Scientist: The target is a ribonuclease R winged-helix domain-containing protein from Halobacteria, possibly just one domain of it: MTGSDDAILEFLKDTGAGHNYQGIANNFEDRGIEISYKTITRRLPKLEGADLVRILPGKGKYYAITERGKGYLDGEADLRDEPDPSK

The starting binder is a nanobody: QVQLVETGGGLVQPGGSLRLSCAASGFNFYNSYMGWARQVPGKGLEWVSYIGLFGTAYYQSSVKGRFTISRDNAKSTVYLQMNSLKPEDTAVYYCARLRSLGGYRAGLDNIDYWGQGTQVTVSS

A model of the two together, with the target as the first chain:
Amino acid sequence: MTGSDDAILEFLKDTGAGHNYQGIANNFEDRGIEISYKTITRRLPKLEGADLVRILPGKGKYYAITERGKGYLDGEADLRDEPDPSK
Amino acid sequence: QVQLVETGGGLVQPGGSLRLSCAASGFNFYNSYMGWARQVPGKGLEWVSYIGLFGTAYYQSSVKGRFTISRDNAKSTVYLQMNSLKPEDTAVYYCARLRSLGGYRAGLDNIDYWGQGTQVTVSS
């Protein structure tokens, strides 16, 4: 998972809708987020392969966040809530 | 050059509130994951709260429900509202920039820039 992956998942969760590559890229550019169309086209298939997003039925490739993707953003992994000073 | 400048620290009684601010400059704030960590006397550094580009917020369990992180992208500023403060919250608080959220709460590993810190002291 990368910082671009987190941003894509956040965007899809925030809008509650499906988006194609160009729609995501345009919304990022409008907000000043420096994540390129090339990065988005590279990362979305990997996120789909991990079941964090899904392709909506119908024409075109419109991606929406899954319940697993929302769970990832909500911190449902087993992370220890301990100090981790740089040892 | 990246700069993170914290303000809002001070002395407060238990149960009180403080709001920390972090003014950021020298980088694209809109594209940056941000957060707070603290240096607790005798315990070292620990993460406190992280925030994503669209406002997804994460909190260490000891502060969840009491602290609220927020960001104002137009002002390039991150805030930490600290309510119901306890003596164990006494620390130097650092604004932090993160490379990513690190999937959930990855501790300190994704922090690539630190501010100079602001002292918060919770004491009668």

Where do they meet?

Colleague: Mostly along target helices and nearby loops. The binder's CDR1 reaches target G3, D6, A7 and the G32 to E34 loop. CDR2 gathers around target E10 and extends to L73, while CDR3 touches D6 and G75. Numbering runs sequentially along each chain, with no antibody scheme. All structures and binding effects here are computed rather than measured.

Scientist: The first trial is L53I. Binder L53 rests against target I33, and its backbone hydrogen-bonds to E10. What happens?

Colleague: Computed binding goes down. No reliable bound arrangement emerges, so contacts cannot explain why this small change matters.

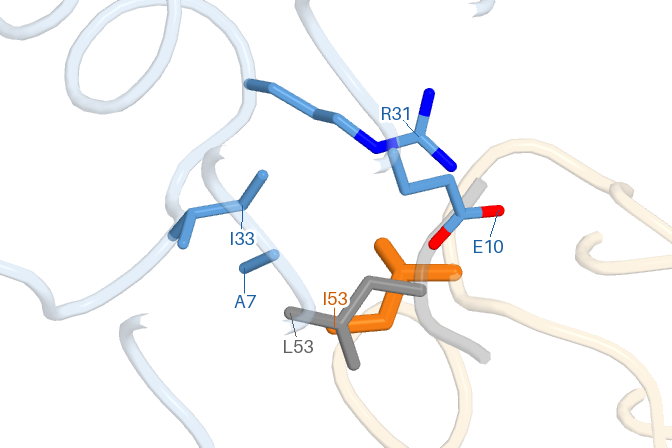
L53I near target A7, E10, R31 and I33, with the old side chain gray, the new one orange and target residues blue. These views use one predicted model apiece and draw its polar contacts as dashes; the text counts only contacts that most of the models share.

Scientist: Binder N31 touches target I33 and E34 and hydrogen-bonds to the E34 backbone. What about N31R?

Colleague: It is predicted to weaken binding greatly, and the binder's placement becomes uncertain. Arginine might seem suited to acidic E34, but it is probably too long to sit against this loop.

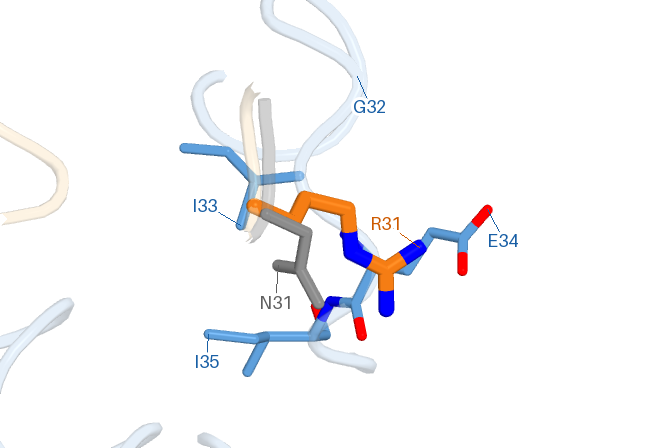
N31R laid onto the earlier pose, beside target G32, I33, E34 and I35.

Scientist: And N31M, putting an uncharged side chain against that same loop?

Colleague: Computed binding goes down, though less than with arginine. There is no dependable pose, but both results suggest that long side chains fit poorly here.

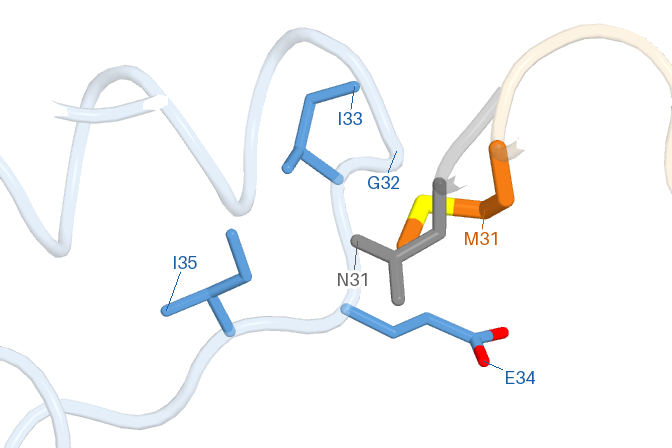
N31M beside target G32, I33, E34 and I35.

Scientist: What does L53D do to the leucine's spot beside target I33 and E10?

Colleague: Computed binding goes down sharply, with no clear docking position. Aspartate probably gives up a nonpolar contact while bringing negative charge near E10.

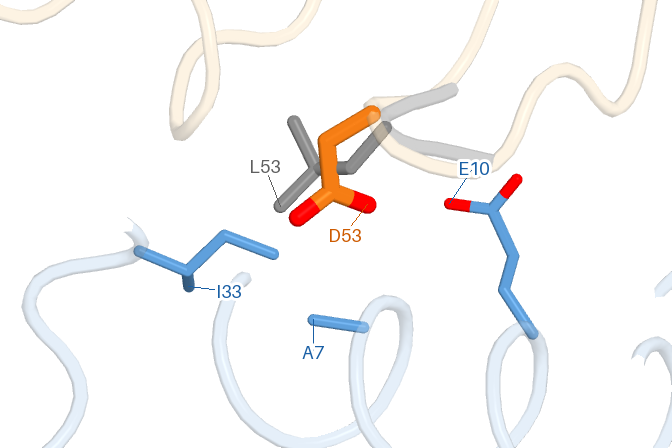
L53D laid onto the earlier pose, with target A7, E10 and I33.

Scientist: In CDR3, binder Y104 lies against target G75. What if Y104F removes its hydroxyl?

Colleague: Computed binding is about unchanged, so tyrosine stays. Phenylalanine still meets G75, and binder F54 picks up contact with target D14. The hydroxyl seems to contribute little in this design.

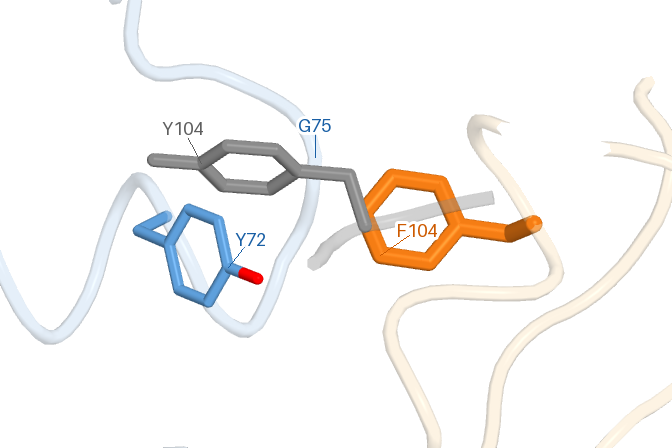
Y104F near target Y72 and G75, with the old binder laid onto the new pose.

Scientist: L53R puts a positive charge where leucine touches target I33, near E10. How does that fare?

Colleague: It is predicted to weaken binding greatly, and leaves no trustworthy pose. Since either charge does worse than isoleucine, the position appears to prefer a nonpolar side chain.

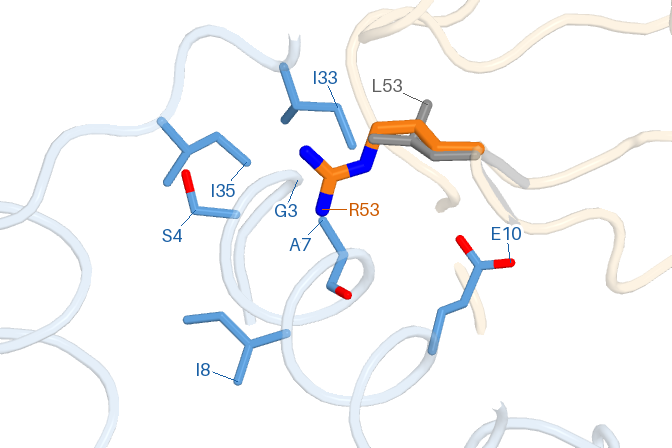
L53R laid onto the earlier pose, among target residues including A7, E10, I33 and I35.

Scientist: Binder F54 nestles among target E10, F11, F28, R31 and I33, with a backbone hydrogen bond to E10. What about F54M?

Colleague: Computed binding goes down, and the new contacts are uncertain. Methionine is hydrophobic, but its flexible chain probably cannot replace a broad ring against the target's phenylalanines.

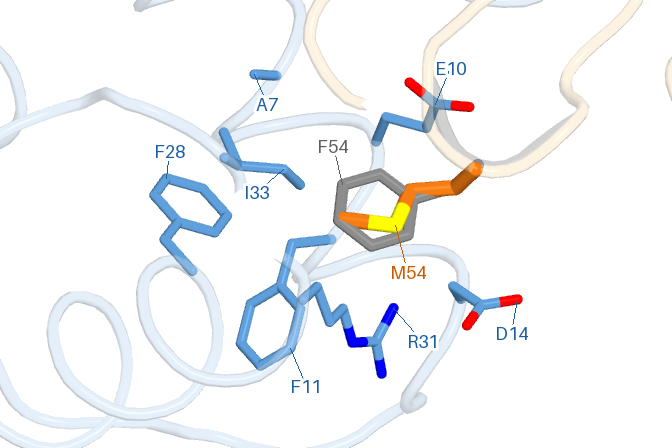
F54M among target residues including E10, F11, F28, R31 and I33.

Scientist: And F54I, a branched side chain in that pocket?

Colleague: That mutation is also predicted to weaken binding, without a settled pose. Isoleucine is shorter and may leave part of the pocket empty.

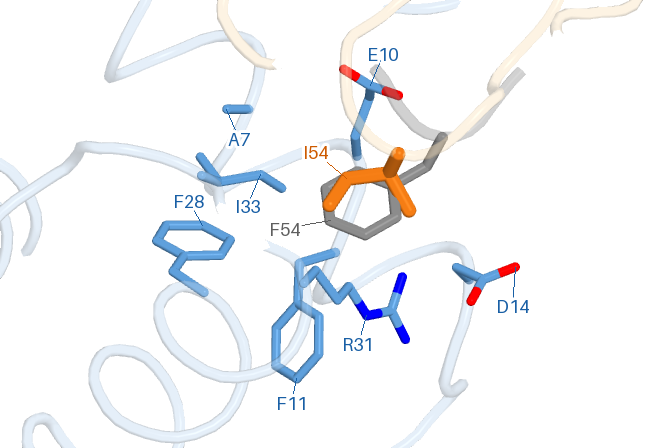
F54I among target residues including E10, F11, F28, R31 and I33.

Scientist: F54L branches at the same carbon as the phenylalanine it replaces there. What follows?

Colleague: Again computed binding goes down, with no reliable placement. Together these trials suggest that the pocket needs the ring's size or flatness as well as its hydrophobicity. The starting nanobody remains the best design so far.

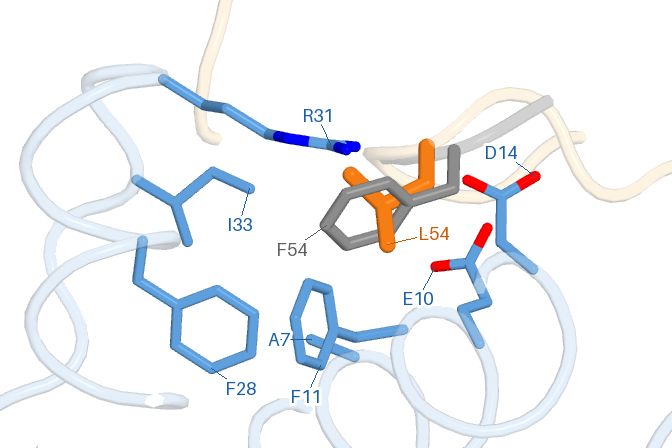
F54L among target residues including E10, F11, F28, R31 and I33.

Scientist: Binder Y58, in CDR2, leans on target L73 and hydrogen-bonds to its backbone. What does Y58L do?

Colleague: Computed binding goes up, making this the best design so far. L58 loses those contacts and touches target D74. Elsewhere, binder F54 reaches target D14, while binder Y104 meets target D78 and forms a backbone-to-backbone hydrogen bond with Y72. The smaller residue may let the surrounding loops settle closer.

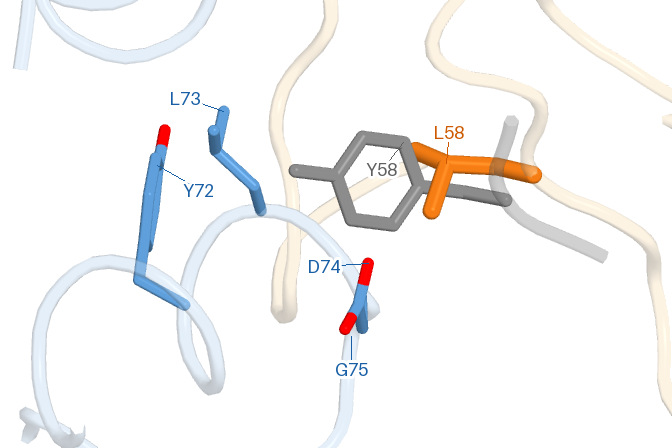
Y58L beside target Y72, L73, D74 and G75.

Scientist: With Y58L carried forward, binder L53 still contacts target I33 and E10. What does L53I do in this setting?

Colleague: Computed binding holds about level, and leucine stays. I53 loses the I33 contact, but its backbone hydrogen-bonds to target E10 and R31. Binder Y30 touches target R31, and binder K64 forms a salt bridge with target E76. Meanwhile, binder N28 loses its hydrogen bonds to target G32 and E34, and binder N31 shifts its bond from E34 to G32. Gains and losses may cancel, and the cost of this mutation evidently depends on the rest of the binder.

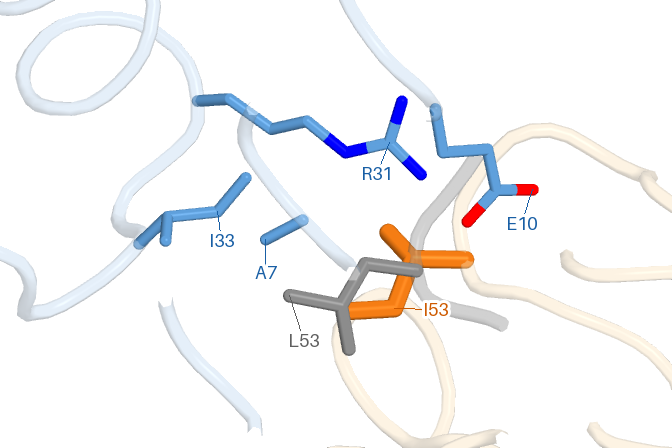
L53I in the Y58L design, near target A7, E10, R31 and I33.

Scientist: Binder T56 touches target E10 and L73, hydrogen-bonding to E10 through both backbone and side chain. What about T56F?

Colleague: It is predicted to weaken binding, so threonine stays. The ring adds contact with target K13 and D74, but the side-chain bond to E10 disappears. Binder N28 and Y104 also lose their bonds to target G32 and Y72, respectively, and binder L101 stops packing against D6. The extra surface probably cannot repay the missing hydroxyl and the disturbance elsewhere.

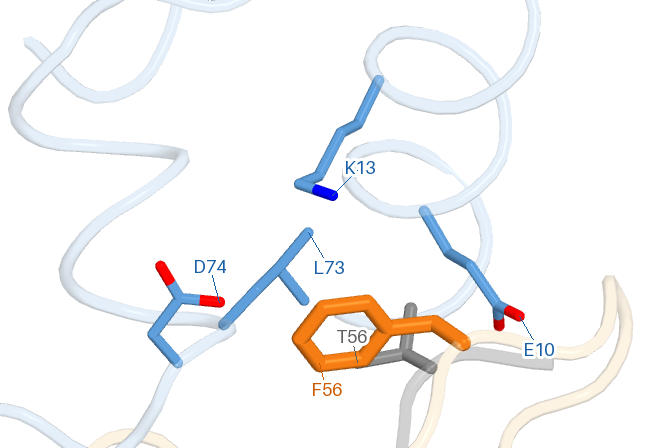
T56F with target E10, K13, L73 and D74.

Scientist: Binder N31 still lies against target I33 and E34, bonded to the E34 backbone. How does N31S fare?

Colleague: This is predicted to strengthen binding, and it joins Y58L in the best design so far. Serine keeps the hydrogen bond while giving up the packing, and binder N28 gains close contact with E34. Given the arginine and methionine results, a short polar residue seems to suit this loop.

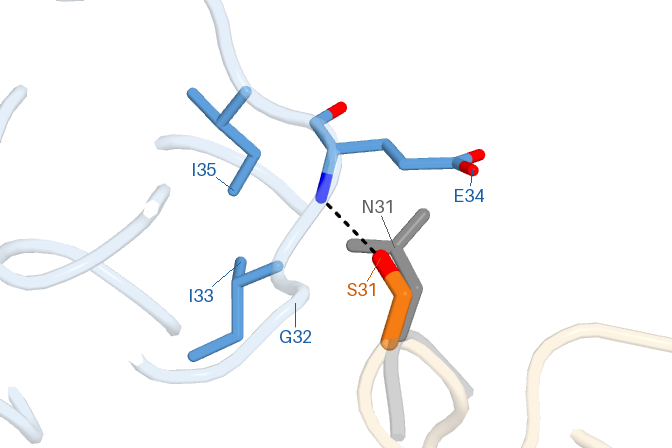
N31S beside target G32, I33, E34 and I35.

Scientist: Binder Y33, in CDR1, sits against target G3 and D6 and hydrogen-bonds to the backbones of G3 and A7. What happens with Y33F?

Colleague: Computed binding goes up, and the mutation is kept. The hydrogen bonds vanish, but the ring now packs against A7 as well as G3 and D6. A buried hydroxyl must shed water, and its bonds may not have repaid that cost.

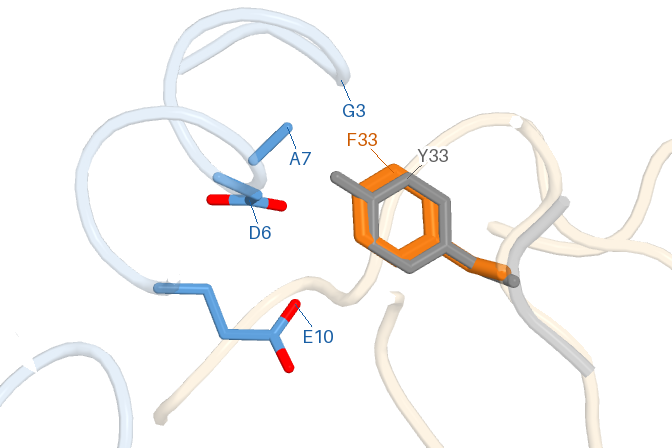
Y33F with target G3, D6, A7 and E10.

Scientist: Binder F54 now contacts target D14 along with E10, F11, F28, R31 and I33. What about F54N?

Colleague: Computed binding goes down steeply, leaving no credible pose. A small polar amide offers neither the ring's shape nor its hydrophobic surface, which may explain a larger loss than with the nonpolar replacements.

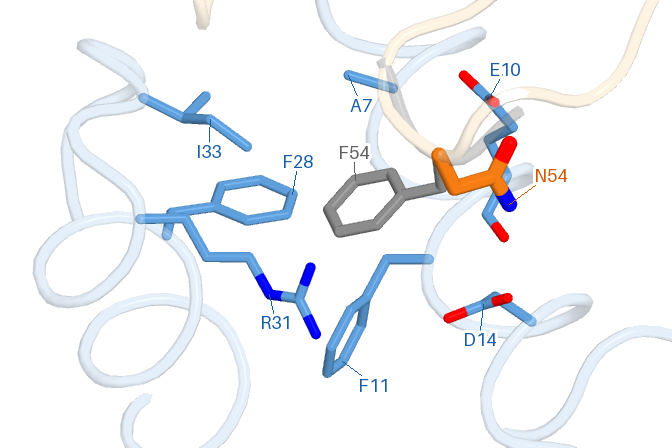
F54N laid onto the earlier pose, among target residues including E10, F11, D14, F28, R31 and I33.

Scientist: Binder G52, in CDR2, only grazes target E10. What does G52N do?

Colleague: It is predicted to weaken binding greatly, and the binder cannot be placed reliably. A side chain here may crowd E10 or distort the loop that holds it, though a single substitution cannot distinguish these.

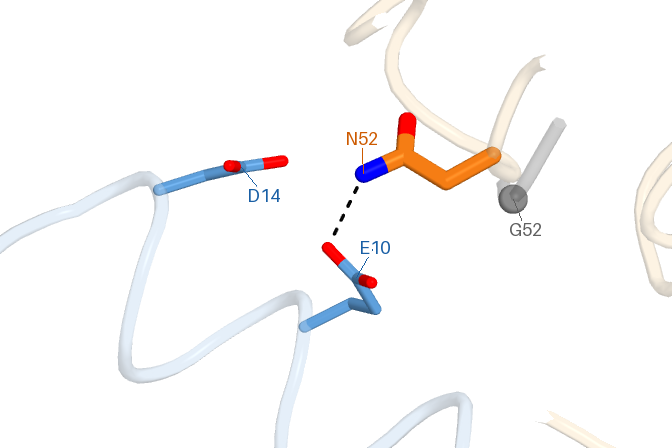
G52N near target E10 and D14.

Scientist: Which design is best overall?

Colleague: The one carrying N31S, Y33F and Y58L, with computed binding far above the start and a confidently modelled interface: QVQLVETGGGLVQPGGSLRLSCAASGFNFYSSFMGWARQVPGKGLEWVSYIGLFGTALYQSSVKGRFTISRDNAKSTVYLQMNSLKPEDTAVYYCARLRSLGGYRAGLDNIDYWGQGTQVTVSS

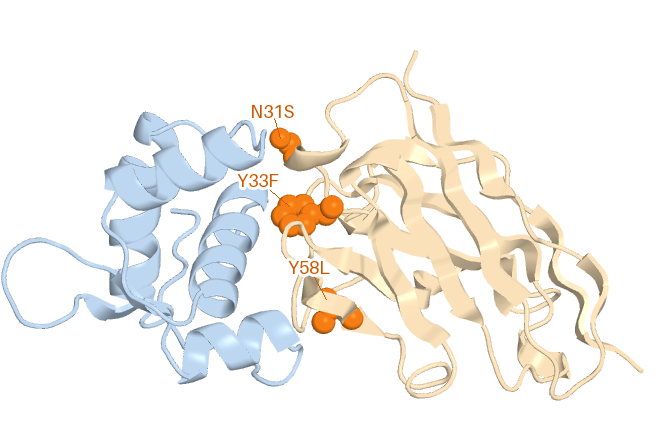
The whole final complex, with the target pale blue, the binder pale orange and the side chains changed by N31S, Y33F and Y58L as orange spheres.

Scientist: So what does this target want from a binder?

Colleague: The predictions favor a CDR2 that holds target E10 through the backbone of positions 53 to 56 and the T56 hydroxyl, with F54 filling the pocket by target F11, F28 and I33. On the binder, they also favor glycine at 52, leucine at 53 and 58, a small hydrogen-bonding residue at 31 and a ring without a hydroxyl at 33.

In the final model, binder N28 bonds to target G32 and E34, and the backbones of binder L101 and G102 bond to target D6. Binder Y104 lies among target Y72, G75 and A77 to L79, and binder R105 forms a salt bridge with D78. Side-chain preferences at these positions remain largely untested.

The predictions argue against long side chains at binder position 31, charge at 53, losing the ring at 54, and adding bulk at 52 or 56, where the loop closes around target E10.